# Antibody edits against a Percomorphaceae pyrin domain-containing protein

The target is a pyrin domain-containing protein from Percomorphaceae.

Target sequence: MASVKEVLFATLEELLPEQLNTFQWYLTSDVLEGFDHIPRGRINGVSRTSTVDLLVDTYGYNGAITITVTVLLKMKLKLRAETLQKKYAEGKTNFF

Starting Fv, numbered sequentially along each chain: VH: QVQLVQSGAEVKKPGASVKVSCKGSGYEFKHYSIHWVRQAPGQRLEWIGEIRPRSAKTKYNQKFKGRVTLTVDISASTAYMELSSLRSEDTAVYYCARYVVLPLFISMFDIWGQGTLVTVSS VL: DVVMTQSPLSLPVTPGEPASISCRSSQSLVKFFPVTLLNWYLQKPGQSPQLLIYGVSNRASGVPDRFSGSGSGTDFTLKISRVEAEDVGVYYCMQTVQRPYTFGQGTKVEIK

The two are predicted to dock like this:
């Protein structure tokens, strides 16, 4: 059964390099009310695996998924956001 | 197990202040906002405000503007609500609750503290 | 503020019978289509509220499937297909579309 980190990594692996840069840029902004942004110095130019680790450390498992879905939607990547949401639910990872 | 445990009941006189604590355990406290809700006897639930542990950013219901202060101590995994200039109508059970935002932006209070009775009487 | 209105406010039921609770909001609870931010809580006697239903129709963990939620826009319903003694208490609908977050008046379900 895929872990939350593995699901997030698979999602980020499907992003083109410029999309990853845009994704990381969004993480430095307040993209969702109630969730504090990641400082630019911690995320700019880091690898996909480091991005996943930082998401989980900053927001926890549920929060990392929620923020990733949020940013993907802001990037107009609706299908990827929906796919991530479905994988998270199917992996029997509890939303609570 | 995930829990929010609140401080015990308080009896206060009008004009005083009260500070209620809410300790989280069984989860990463810093990852979730804490909201406060009260229930006066026989009344509906009423939202007071919220605090984000990492930034300490707050939002308050305008009804309580100037009388409520929310704070947090991350190292103790504890949130606090202070309500000043107490009146008899502030007599209520005060709850803290963990706020969750799921993917696709569905949000709710999933875990509540046991409640703290604050009685304001002369 | 978004006003949440429940009916009935008191609902005596016989065990084994269905129960239905209505909740109406003064404005749409649609945050972004199709996301609707309406939740249901049960406050059993002497207890704090507990989450039953989130996002209109999703049961929280451990909530029996006799509980179901439905509705859209401004009109929402909580149904209990066969009421059990443990279901007594006050049911609240709640919106999280905008601050301040608001609750309905509550519906007291009790065994008659």
């Amino acid at each position: 059964m895929a872990s939350v980190k593995e699901v997030l990594f698979a999602t980020l692996e499907e992003l083109l390099p410029e999309q990853l840069n845009t994704f990381q840029w969004y993480l430095t902004s307040d993209v969702l009310e109630g969730f504090d942004h990641i400082p630019r110095g911690r995320i700019n130019g880091v690898s996909r695996t480091s991005t996943v680790d930082l998401l989980v450390d900053t927001y926890g498992y549920n929060g990392a998924i929620t923020i990733t879905v949020t940013v993907l939607l802001k990037m107009k990547l609706k299908l990827r956001a929906e796919t991530l949401q479905k994988k998270y639910a199917e992996g029997k990872t509890n939303f609570f | 197990q995930v829990q929010l445990v609140q401080s015990g009941a308080e009896v206060k006189k009008p004009g005083a202040s009260v500070k209620v604590s809410c300790k989280g355990s069984g989860y990463e406290f810093k990852h979730y906002s804490i909201h406060w809700v009260r229930q006066a006897p026989g009344q509906r639930l009423e939202w007071i405000g919220e605090i984000r542990p990492r930034s300490a950013k707050t939002k308050y219901n305008q009804k309580f503007k100037g009388r409520v202060t929310l704070t947090v101590d991350i190292s103790a995994s504890t949130a606090y609500m202070e309500l000043s200039s107490l009146r008899s109508e502030d007599t209520a059970v005060y709850y803290c609750a963990r706020y969750v935002v799921l993917p696709l932006f569905i949000s709710m209070f999933d875990i509540w503290g046991q409640g703290t009775l604050v009685t304001v009487s002369s | 503020d978004v006003v949440m209105t429940q009916s009935p406010l008191s609902l005596p039921v016989t065990p084994g019978e269905p129960a239905s609770i209505s909740c109406r909001s003064s404005q749409s609870l649609v945050k972004f289509f199709p996301v609707t931010l309406l939740n249901w809580y049960l406050q059993k006697p002497g207890q704090s509220p507990q989450l039953l239903i989130y996002g209109v129709s999703n049961r929280a963990s451990g909530v029996p499937d006799r509980f179901s939620g439905s509705g859209s826009g401004t009109d929402f319903t909580l149904k209990i297909s066969r009421v059990e003694a443990e279901d007594v208490g006050v049911y609240y609908c709640m919106q999280t579309v905008q601050r301040p977050y608001t609750f309905g008046q509550g519906t007291k379900v009790e065994i008659k």

Every structure and every effect on binding described here is a computed prediction, not a measurement.

## Round 1: heavy-chain R98G

Heavy-chain R98G, at the base of CDR-H3, scores below the starting design, which remains the current lead. The arginine only grazes target F96, yet with glycine the complex cannot be modelled with confidence. So slight a contact hardly explains the drop. The arginine may instead support the loop, which a flexible glycine would loosen.

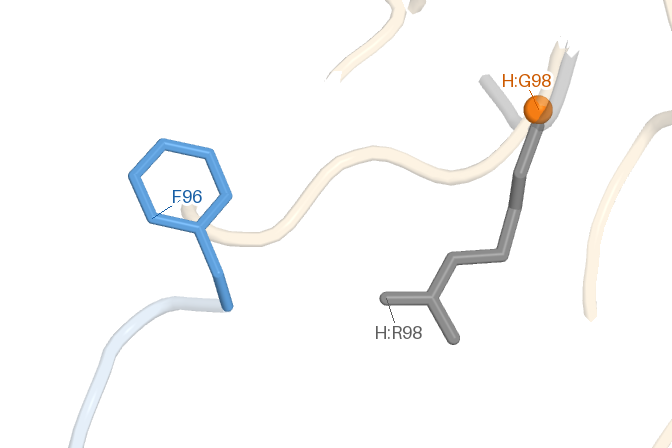
Heavy-chain R98G is laid onto the earlier pose near target F96, with the old side chain gray, the new residue orange and the target blue. These views use one predicted model apiece and draw its polar contacts as dashes; some don't hold up in repeat predictions, and the text doesn't count them.

## Round 2: heavy-chain R52N

With heavy-chain R52N in CDR-H2, computed binding goes down, and the edit is dropped. The arginine rests against target G34 and forms a salt bridge with target D36, while the asparagine variant has no reliable placement. Asparagine is shorter and neutral, so it probably lacks both the reach and the charge for this acidic target loop.

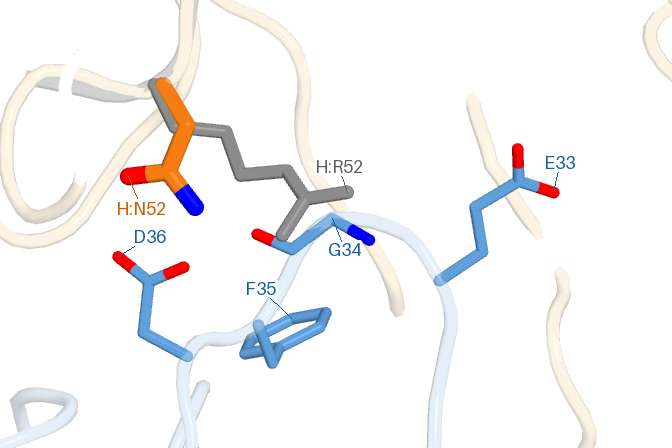
Heavy-chain R52N is overlaid on the earlier pose beside target E33, G34, F35 and D36.

## Round 3: light-chain F32E

Light-chain F32E in CDR-L1 scores above the starting design and becomes the current lead. Neither residue makes a consistent contact with the target, but the neighbouring light-chain F33 now packs against target L73. The benefit looks indirect: a glutamate that favors solvent may help the loop settle differently.

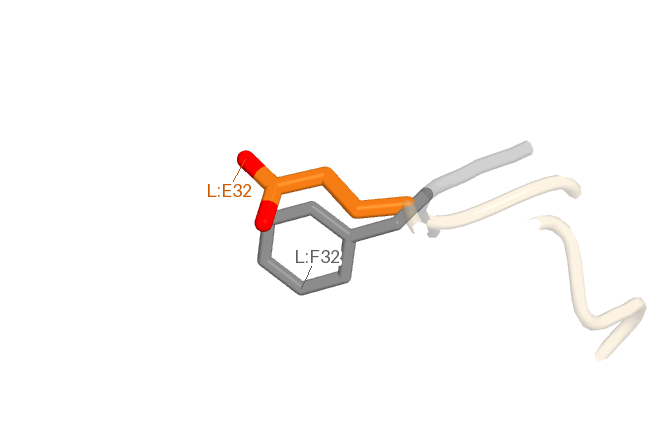
Light-chain F32E is shown with no target residue near enough to draw.

## Round 4: light-chain F33M

Light-chain F33M leaves computed binding about the same, so the current lead keeps its phenylalanine. The ring lies against target L73, whereas methionine finds no lasting partner. Losing this contact costs little, which suggests it is not the main reason for the previous round's gain.

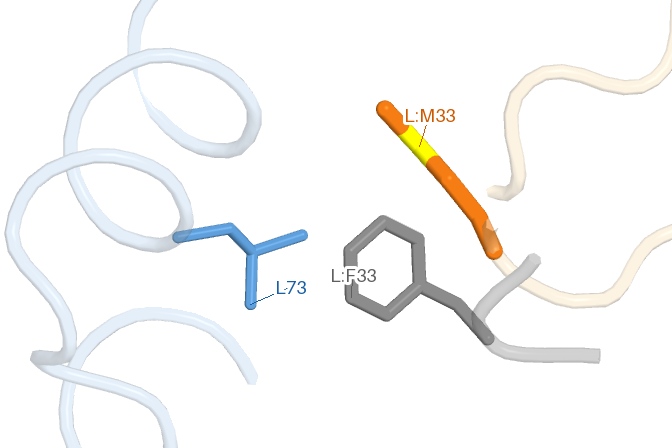
Light-chain F33M is shown beside target L73.

## Round 5: heavy-chain H31K

Computed binding goes down sharply with heavy-chain H31K in CDR-H1, and histidine stays. It hydrogen-bonds to the backbone of target D57 and G60 and lies against target Y59 and G60. With lysine, the bound arrangement becomes uncertain. A flexible, charged chain seems a poor replacement for a flat polar ring here, even with an acidic residue nearby.

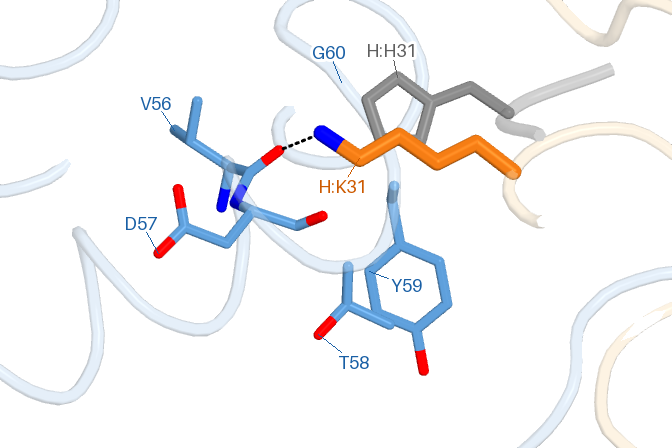
Heavy-chain H31K appears with target V56, D57, T58, Y59 and G60.

## Round 6: heavy-chain S33F

Heavy-chain S33F, also in CDR-H1, scores far below the current lead and is discarded. Serine just brushes target G34, and the phenylalanine variant yields no dependable model of the complex. The likely problem is space, since a large ring could crowd the target loop where a small side chain fits.

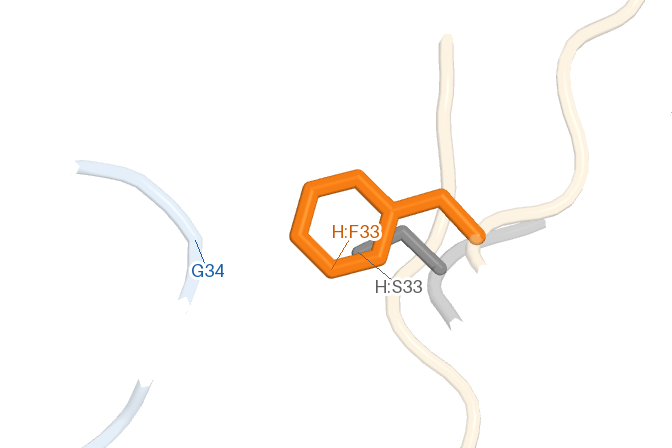
Heavy-chain S33F is shown next to target G34.

## Round 7: heavy-chain R52N

Heavy-chain R52N returns, now on the design carrying light-chain F32E, and computed binding goes down steeply. Once more, removing the arginine that covers target G34 and pairs with target D36 leaves the binding geometry unresolved. Arginine is retained, and a loss in both backgrounds strengthens the case that its length and charge matter.

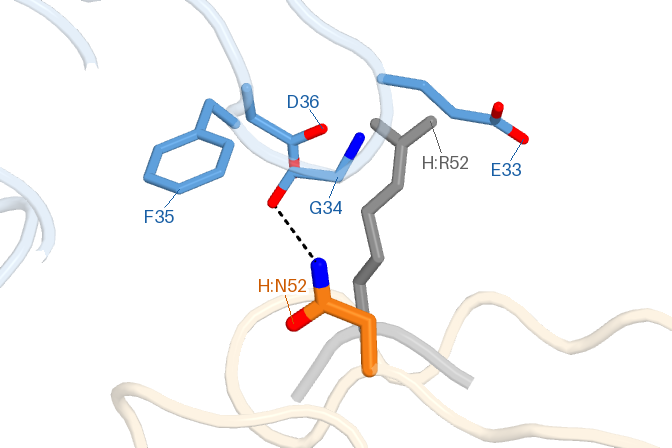
Heavy-chain R52N appears with target E33, G34, F35 and D36.

## Round 8: heavy-chain L104E

With heavy-chain L104E in CDR-H3, computed binding goes up sharply, and the edit joins the current lead. Leucine packs against target Q85, which glutamate only skims. The new contacts lie elsewhere in the loop: heavy-chain V100 and L102 meet target F96, and the backbone of heavy-chain P103 hydrogen-bonds to target Q85. Glutamate may tolerate solvent better than leucine and let its neighbours sit more closely.

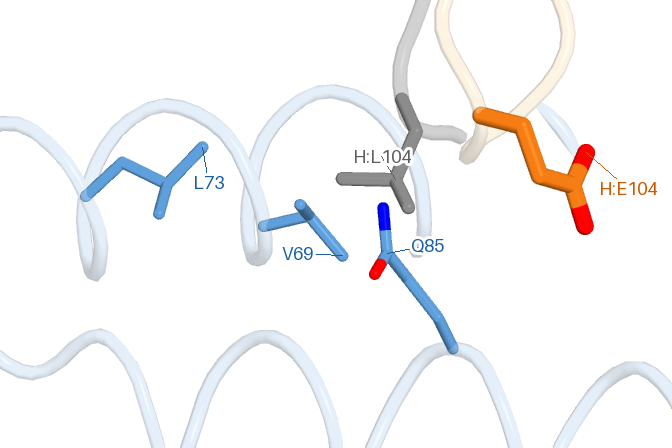
Heavy-chain L104E is shown with target V69, L73 and Q85.

## Round 9: heavy-chain F105S

Heavy-chain F105S in CDR-H3 scores far below the current lead and is not kept. Phenylalanine covers a largely hydrophobic patch formed by target L32, T66, V69, T70 and L73. Serine holds no stable contact, and heavy-chain V100 and L102 also lose their packing against target F96. A small hydroxyl side chain presumably cannot cover this surface or anchor the loop as the ring does.

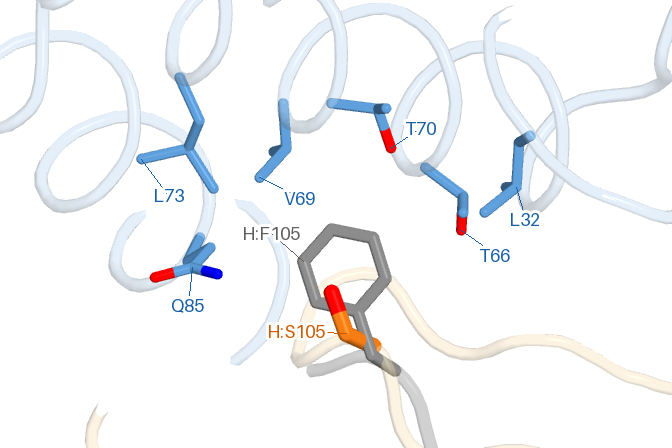
Heavy-chain F105S appears among target L32, T66, V69, T70, L73 and Q85.

## Round 10: heavy-chain S33Y

Computed binding goes down by a wide margin with heavy-chain S33Y, so serine remains. Tyrosine makes more direct contact than serine, pressing against target G34 and hydrogen-bonding to its backbone.

However, CDR-H2 gives up contacts. Heavy-chain R52 leaves target G34, heavy-chain S55 loses its backbone hydrogen bond to target D36, and heavy-chain K57 loses its salt bridge with target D30. Together with the phenylalanine result, this suggests that bulk here displaces more useful interactions.

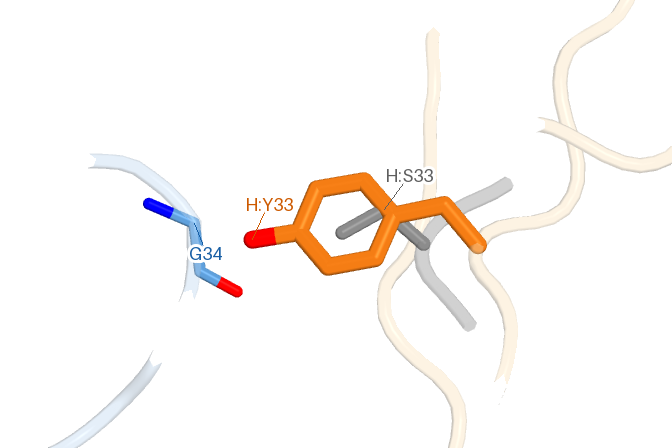
Heavy-chain S33Y is shown beside target G34.

## Round 11: heavy-chain H31Y

Heavy-chain H31Y scores about level with the current lead and is not carried forward. The hydrogen bonds to the target backbone shift from D57 and G60 to V56 and D57, and the larger ring lies along target D57 through G60.

Meanwhile, the salt bridges from heavy-chain K30 to target D57 and from heavy-chain K57 to target D30 disappear, as does the backbone bond from heavy-chain S55 to target D36. Gains and losses may cancel. Set against lysine, tyrosine suggests that this site prefers a ring able to form hydrogen bonds.

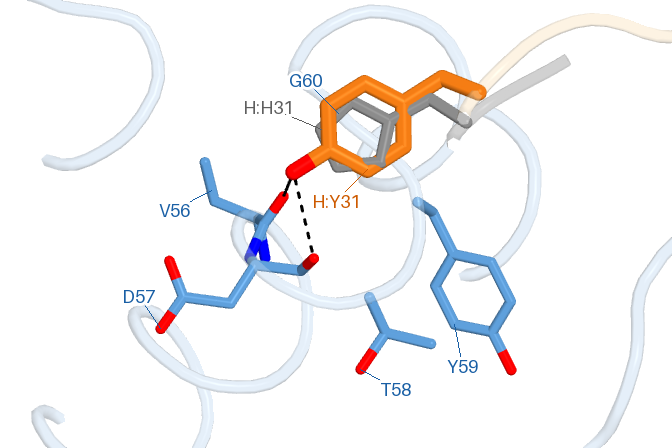
Heavy-chain H31Y appears with target V56, D57, T58, Y59 and G60.

## Round 12: heavy-chain V100F

Heavy-chain V100F in CDR-H3 scores above the current lead and is adopted. Valine contacts target F96, whereas phenylalanine rests on target N62. Elsewhere, heavy-chain S33 gains a hydrogen bond to the backbone of target G34, and heavy-chain R52 gains a salt bridge with target D30. Heavy-chain R54 also no longer sits close to the similarly charged target R42.

There are apparent costs. Heavy-chain E50 approaches the acidic target E33, heavy-chain K57 loses a salt bridge with target D36, and heavy-chain L102 leaves target F96. The larger ring seems to reseat the interface, so no single contact can take the credit.

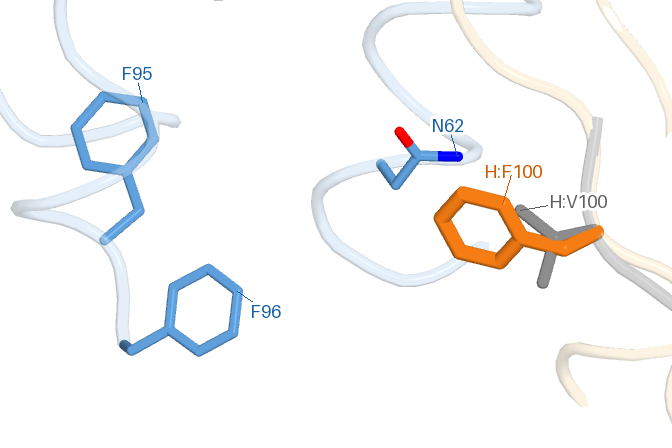
Heavy-chain V100F is shown with target N62, F95 and F96.

## Round 13: heavy-chain P103H

With heavy-chain P103H in CDR-H3, computed binding goes down heavily, and the current lead stands. Proline nestles against target I65, T66 and Y88 while its backbone hydrogen-bonds to target Q85. Histidine keeps that bond and packs against target Q85 and Y88, but no longer against I65 or T66.

Links also break between heavy-chain S33 and target G34, heavy-chain R52 and target D30, and heavy-chain V101 and target T66. A new salt bridge from heavy-chain R54 to target D57 apparently cannot compensate.

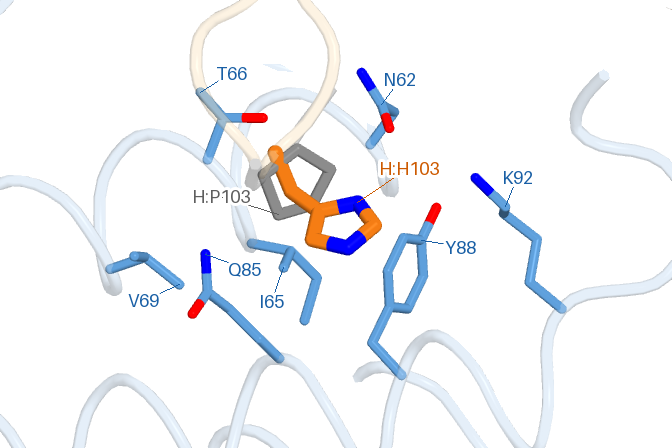
Heavy-chain P103H appears among target N62, I65, T66, V69, Q85, Y88 and K92.

## Round 14: heavy-chain P103F

Heavy-chain P103F scores far below the current lead and is set aside. Phenylalanine contacts target Q85, Y88 and A89, but gives up the packing against target I65 and T66 and the backbone bond to target Q85. Heavy-chain H31 also loses its hydrogen bond to target D57, and heavy-chain R52 its salt bridge with target D30. Since both a polar and a hydrophobic aromatic ring fare poorly, proline's compact shape and constrained backbone are probably what count.

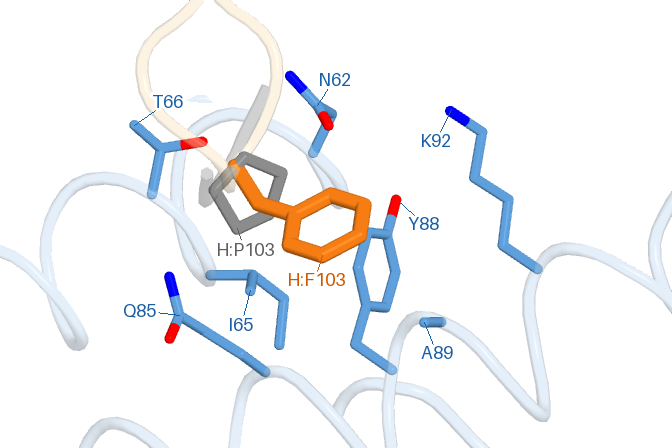
Heavy-chain P103F appears among target N62, I65, T66, Q85, Y88, A89 and K92.

## Round 15: heavy-chain K59S

Computed binding is essentially unchanged by heavy-chain K59S in CDR-H2, and the current lead keeps lysine. The lysine forms a salt bridge with target E33, while serine makes no persistent contact. That bridge appears dispensable, perhaps because light-chain R99 also pairs with target E33.

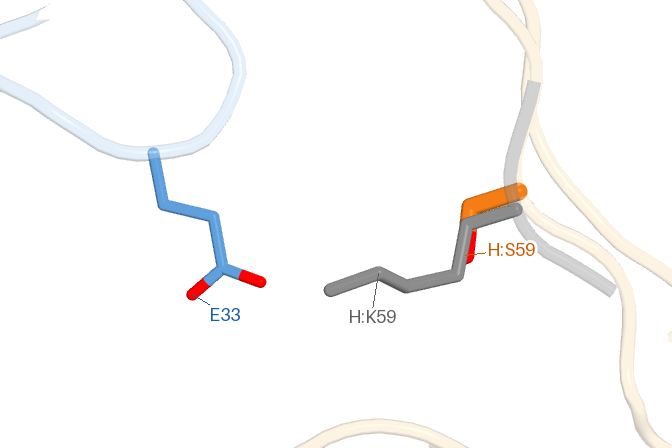
Heavy-chain K59S is shown beside target E33.

## The resulting design and what the target wants

The best design carries heavy-chain V100F/L104E and light-chain F32E, and it scores far above the start in predicted binding.

Final sequence: VH: QVQLVQSGAEVKKPGASVKVSCKGSGYEFKHYSIHWVRQAPGQRLEWIGEIRPRSAKTKYNQKFKGRVTLTVDISASTAYMELSSLRSEDTAVYYCARYFVLPEFISMFDIWGQGTLVTVSS VL: DVVMTQSPLSLPVTPGEPASISCRSSQSLVKEFPVTLLNWYLQKPGQSPQLLIYGVSNRASGVPDRFSGSGSGTDFTLKISRVEAEDVGVYYCMQTVQRPYTFGQGTKVEIK

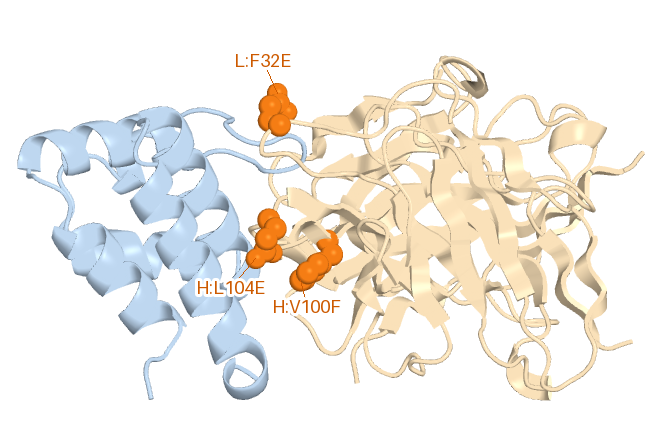
The final complex shows the target in pale blue and the binder in pale orange, with side chains that differ from the start as orange spheres.

On the target's helical surface, the predictions favor a large hydrophobic ring at heavy-chain F105, over target V69, T70 and L73, and compact heavy-chain P103 against target I65, T66 and Y88. Phenylalanine is preferred to valine at heavy-chain position 100, beside target N62. Glutamate is favored over the original hydrophobic residues at heavy-chain position 104 and light-chain position 32, apparently for indirect reasons.

At the target's acidic loop, they favor long, positive heavy-chain R52, reaching target D30 and D36, with small heavy-chain S33 leaving room around target G34. Along target D57 to G60, heavy-chain position 31 suits a hydrogen-bonding ring, either histidine or tyrosine. Light-chain F33 and heavy-chain K59 look more tolerant of change.

In the heavy chain, the predictions argue against aromatic bulk at positions 33 and 103, lysine at 31, asparagine at 52, glycine at 98 and serine at 105.